Nanobody variants against DNA-3-methyladenine glycosylase II

The target is DNA-3-methyladenine glycosylase II: MSKKLPYEFYNRHVVEVAKDLLGKKLVFGGIEGIITETEAYRGFDDEASHAFKGPTTRSRIMFGRAGYTYVYMIYGMYYCLNVTAEELGEAAAALIRGLKLPDLHLNGPGKLCKYLQITKLQNGIDLTNSSQMYIEEGVTVNQYNTTPRIGIKKAVDKPWRFYYPVL

The starting nanobody, numbered sequentially along its chain, is: EVQLVESGGGLVQPGGSLRLSCAASGFTFSNYNMGWFRQAPGQEREFVAAISSVDSGTDYSDSAEGRFTISRDNAKNTVYLQMNSLKPEDTGVYFCARVDMYIFSYDADVWGQGTQVTVSS

Here is the predicted structure of the unmutated complex.
Amino acid sequence: MSKKLPYEFYNRHVVEVAKDLLGKKLVFGGIEGIITETEAYRGFDDEASHAFKGPTTRSRIMFGRAGYTYVYMIYGMYYCLNVTAEELGEAAAALIRGLKLPDLHLNGPGKLCKYLQITKLQNGIDLTNSSQMYIEEGVTVNQYNTTPRIGIKKAVDKPWRFYYPVL
Amino acid sequence: EVQLVESGGGLVQPGGSLRLSCAASGFTFSNYNMGWFRQAPGQEREFVAAISSVDSGTDYSDSAEGRFTISRDNAKNTVYLQMNSLKPEDTGVYFCARVDMYIFSYDADVWGQGTQVTVSS
Repeated sequence: MSKKLPYEFYNRHVVEVAKDLLGKKLVFGGIEGIITETEAYRGFDDEASHAFKGPTTRSRIMFGRAGYTYVYMIYGMYYCLNVTAEELGEAAAALIRGLKLPDLHLNGPGKLCKYLQITKLQNGIDLTNSSQMYIEEGVTVNQYNTTPRIGIKKAVDKPWRFYYPVL
Repeated sequence: EVQLVESGGGLVQPGGSLRLSCAASGFTFSNYNMGWFRQAPGQEREFVAAISSVDSGTDYSDSAEGRFTISRDNAKNTVYLQMNSLKPEDTGVYFCARVDMYIFSYDADVWGQGTQVTVSS
């Protein structure tokens, strides 16, 4: 019986996916962690009126099937791990920003990728079928905070960052 | 003080090749992602290619993939665009840009003046 979250979990509106990822367990390289913070991103909702010109070789995965990893380097400094969402043809992804391990809280997208050694080599993994990397049920999160997203210059008003306090 | 200066444009026949160069000054070049955009008359400026500052990873528009190659030389503070198998549809002004990478796009904060590329028989 597979513990992996099914395709139907990811094939929903990205805001719902980002919220429901809280408390889920990310598994990679013998390390397990509970997701503590996410953000949602959608192509049109990020100032698409003048900026969005269709897919590129990098972004093509976001227009594809839900439930895939999308890993890219931001600011030339660190990798960000995203999970694709919504139907084929929709550009949407949830960013994983925080991960709780038994004795360590990785509270930052670059920090968690560095610790887990997630790089571009983990781009394009099918989270519903991979033995390398996947997301499972974890703990129930009944209450969480909603805020605007961090570190973006456009669409700054959207309340699409979700997190809960970690002790 | 931050400047990007493009060169290498010109007139070329379909099927031909050009190599564009962009010399950067006024900032720590090796810390920034760089890109190429183009603009045909009466149209919006469109993404062509980008190259990461750290791992030299590249990204291309659908129209550029397989024909164009972006590269950089950090010792010379220069980014290049090798354009092969040129088509009339590639005609336009090509701009070098310093960019931030976002999940869907590239946000340019510095632009060069542009260099004209004309592909015509």

All structures and outcomes here reflect how a predictive model sees the interface, and none comes from an experiment.

What does D59→H in the binder's CDR2 do? It ranks far worse than the starting design, which is the reference. D59 forms a salt bridge with target R58, rests against it, and hydrogen bonds to target T56, T57 and the backbone of T57 and R58. The variant has no reliable pose, but a bulkier, mostly neutral histidine probably cannot sustain this network.

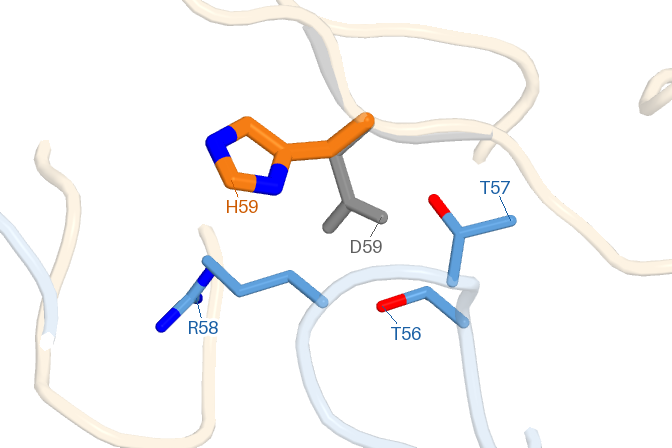
D59→H is overlaid on the reference pose, with the old side chain gray, the new one orange, and target T56, T57 and R58 blue. In every panel, a dashed line is a polar contact in that particular model; some don't hold up in repeat predictions, and the text doesn't count them.

How does Y102→W in CDR3 fare? This change scores far below the reference. Binder Y102 hydrogen bonds to target R58 through its backbone, which tryptophan could also do. The larger ring may be hard to accommodate, though the variant's placement is too uncertain to tell.

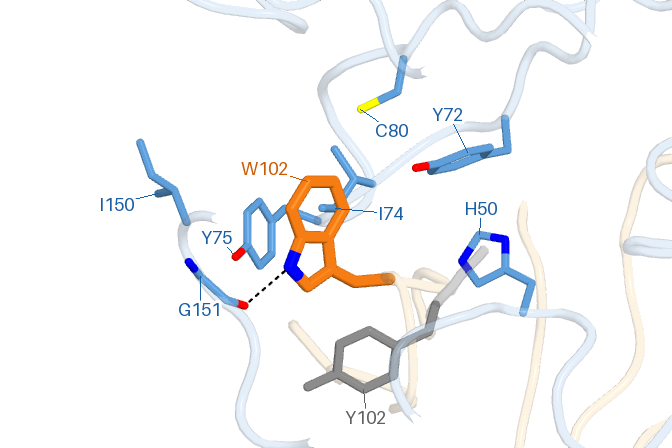
Y102→W is shown with target residues including H50, Y72, I74 and Y75.

What about Y102→L? Leucine ranks worse than the reference, and its contacts cannot be assigned. Since it is smaller than tyrosine, bulk alone cannot explain both results here. Leucine and tryptophan each lack tyrosine's hydroxyl, so polarity may matter.

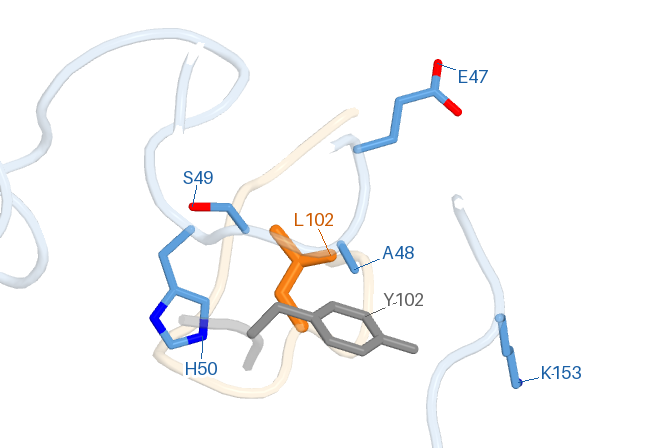
Y102→L is shown with target residues including E47, H50 and K153.

What follows from D55→G in CDR2? The design ranks far worse. Binder D55 makes a salt bridge with target K120, and glycine has no side chain to offer the lysine. No dependable pose emerges, so the lost charge and a more flexible loop are both possible causes.

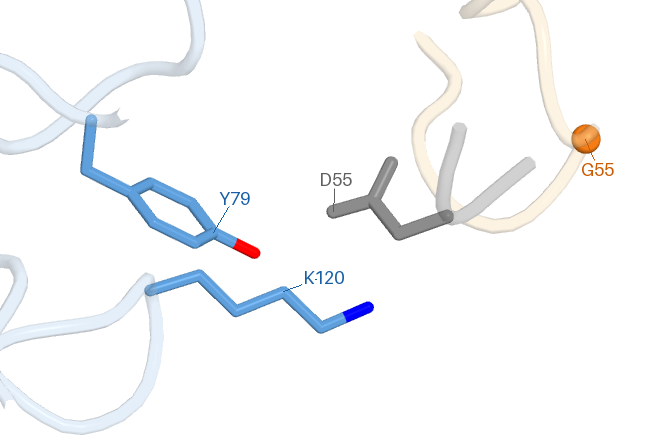
D55→G is overlaid on the reference pose beside target Y79 and K120.

How does D59→N compare with the reference? It scores far below. Asparagine keeps roughly aspartate's shape and can still hydrogen bond, but cannot form the salt bridge with target R58. Although its pose is unresolved, so close a substitution suggests that the negative charge itself matters.

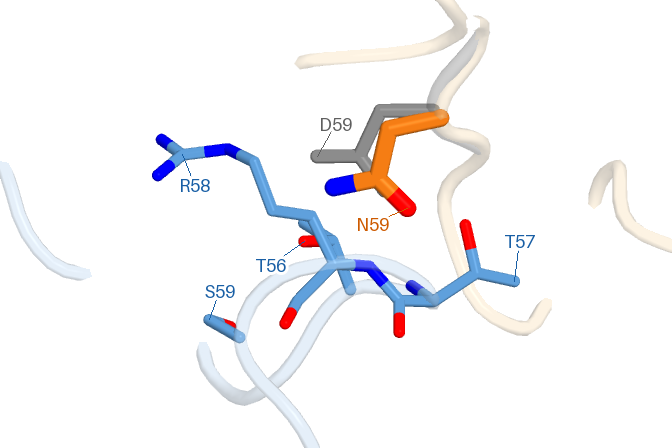
D59→N is overlaid on the reference pose with target T56, T57, R58 and S59.

Where does M101→Y in CDR3 land? It ranks far worse than the reference. Binder M101 lies against target R58 and Y72, where a flexible chain can adapt to its neighbours. A rigid ring plausibly fits less well, though there is no trustworthy pose to check.

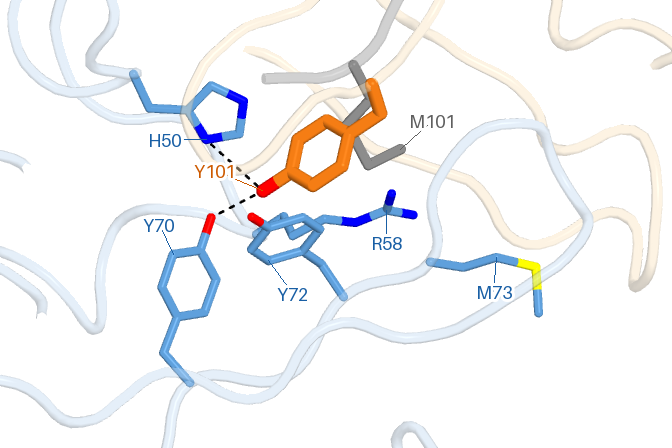
M101→Y is shown with target residues including R58, Y70, Y72 and M73.

What happens with D59→T? This trial comes out far below the reference, with no settled pose. Threonine's hydroxyl could in principle hydrogen bond to target T56 or T57, but its neutral, branched side chain seems a poor substitute for the carboxylate facing target R58.

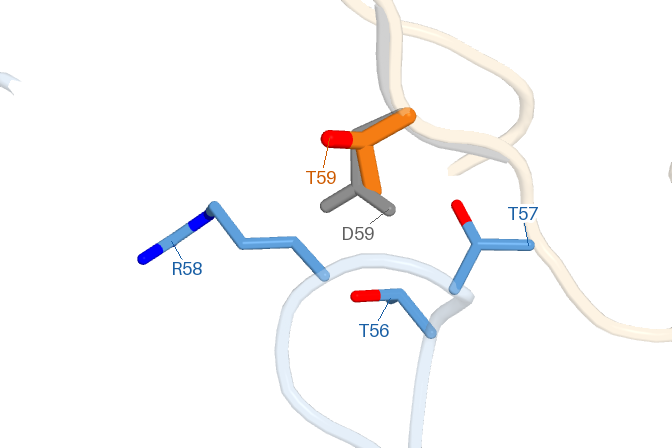
D59→T is overlaid on the reference pose with target T56, T57 and R58.

What is the effect of D55→Y? The variant ranks far worse and cannot be placed with confidence. Tyrosine and glycine differ greatly in size, yet both remove the charge that pairs with target K120. That shared loss is the simplest explanation.

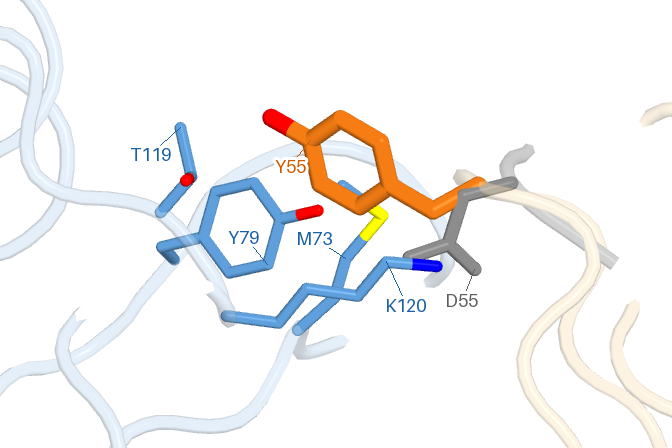
D55→Y is overlaid on the reference pose with target M73, Y79, T119 and K120.

How does the design respond to D59→Y? It scores far below the reference. An uncharged ring replaces the compact acid that engages target T56, T57 and R58, and the new contacts are uncertain. Histidine, asparagine, threonine and tyrosine all give up the negative charge, which this position appears to need.

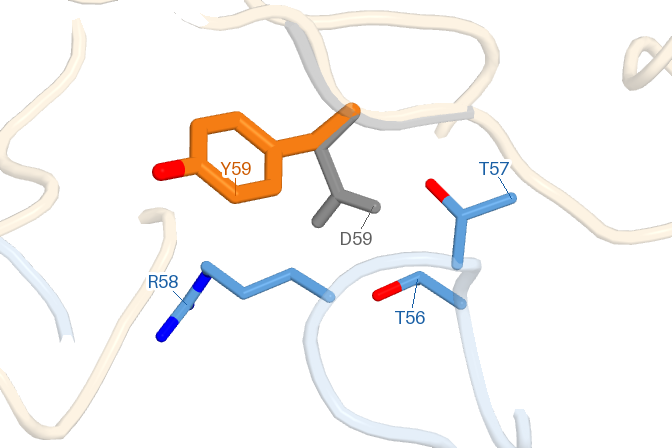
D59→Y is overlaid on the reference pose with target T56, T57 and R58.

What does I103→P in CDR3 bring? It ranks worse. Binder I103 nestles among target Y41, M62, Y70 and Y72, and its backbone hydrogen bonds to Y70. Proline has less reach, lacks a backbone NH and constrains the loop. Any of these could contribute, and the pose is too doubtful to separate them.

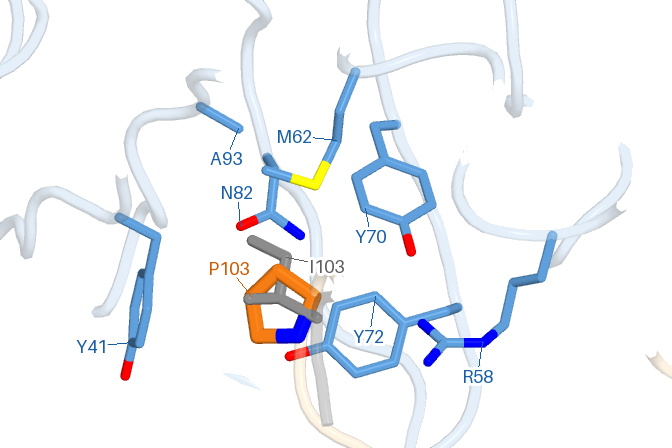
I103→P is shown with target residues including Y41, M62, Y70 and Y72.

Where does Y102→T rank? It scores above the starting design and becomes the reference. T102 keeps the backbone hydrogen bond to target R58, while binder D59 loses a hydrogen bond to target T57, so the contacts do not explain the gain. One reading that also fits leucine and tryptophan is that a hydroxyl suits this position, especially on a small side chain.

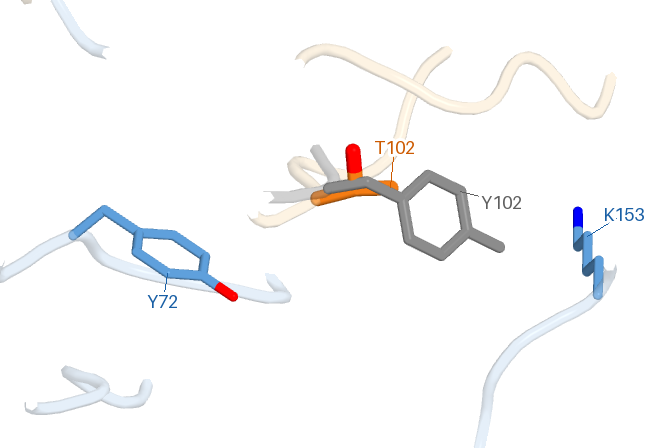
Y102→T is shown with target Y72 and K153.

With T102 in place, what does M101→P do? The result ranks far worse. In the reference, binder M101 touches target R58, Y72 and M73. The variant yields no reliable pose, but proline's short ring probably cannot cover that surface and may also distort CDR3.

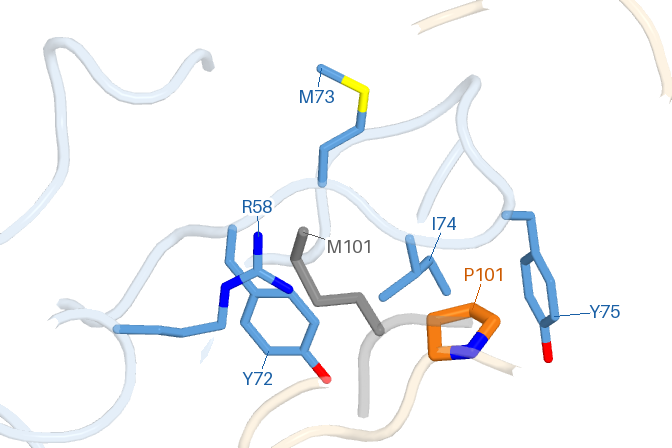
M101→P is shown with target R58, Y72, M73, I74 and Y75.

How does S105→K in CDR3 turn out? It falls far below the reference. Binder S105 hydrogen bonds through its backbone to target R58. Lysine's placement is uncertain, but a long, positive side chain near that arginine could cause both crowding and repulsion.

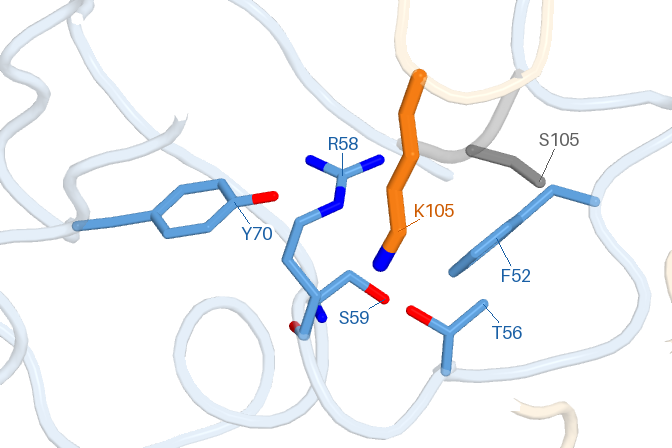
S105→K is overlaid on the reference pose with target F52, T56, R58, S59 and Y70.

What comes of D100→E in CDR3? It ranks better and is carried forward with T102 as the new reference. Binder D100 leans on target Y75, and E100 keeps that contact while adding a hydrogen bond to the Y75 backbone. Glutamate has the same charge and an extra methylene, so the added reach likely accounts for the gain.

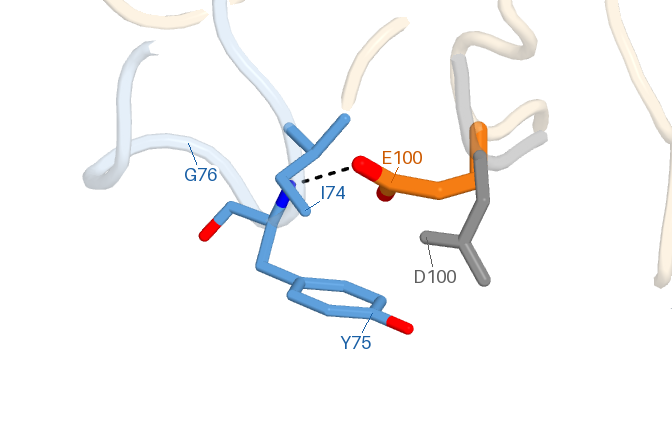
D100→E is shown with target I74, Y75 and G76.

How does G57→D in CDR2 compare? It scores about level with the reference and is not kept. Binder G57 has no consistent contact with the target, whereas D57 forms a salt bridge with target K120. Binder D55 already pairs with that lysine, which may be why another acid adds little.

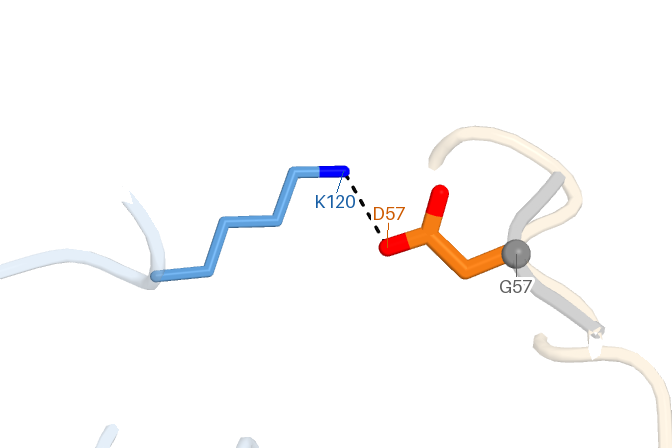
G57→D is shown with target K120.

The best design overall carries D100→E + Y102→T. It ranks far better than the start, and its interface is predicted with moderate confidence.

Its sequence is: EVQLVESGGGLVQPGGSLRLSCAASGFTFSNYNMGWFRQAPGQEREFVAAISSVDSGTDYSDSAEGRFTISRDNAKNTVYLQMNSLKPEDTGVYFCARVEMTIFSYDADVWGQGTQVTVSS

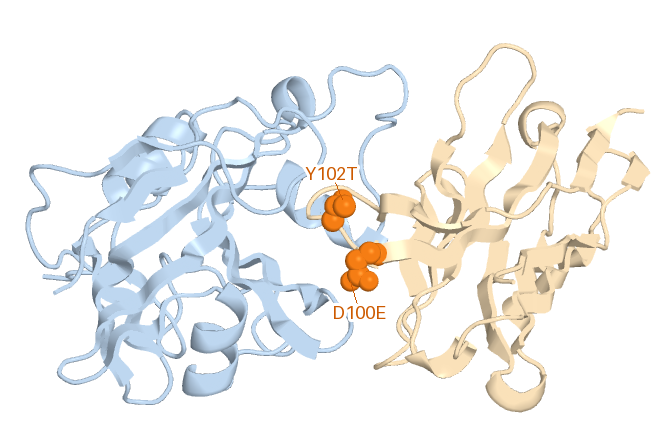
The whole final complex is shown with the target pale blue, the binder pale orange, and the side chains from D100→E + Y102→T as orange spheres.

The predictions favor a binder that meets this target's basic residues with acids. Aspartate is preferred at binder position 59, facing target R58 and the neighbouring threonines, and at position 55, facing target K120. Framework residues D62 and E65 also pair with target R60, though no trial tests them. Target R58 appears central, since it also hydrogen bonds to binder Y106 and the backbones of binder T102 and S105.

In CDR3, the predictions favor glutamate at 100 to reach the backbone of target Y75, flexible methionine at 101 against target R58 and Y72, and small, polar threonine at 102. Hydrophobic isoleucine suits position 103, among target Y41, M62, Y70 and Y72. Next to it, binder F104, which is never varied, lays its ring on a patch including target Y41, F52 and M62.

The computed rankings argue against removing the charge at binder position 55 or 59, and against proline at 101 or 103, tyrosine at 101, leucine or tryptophan at 102, and lysine at 105. An extra salt bridge to the already paired target K120 brings no clear predicted benefit.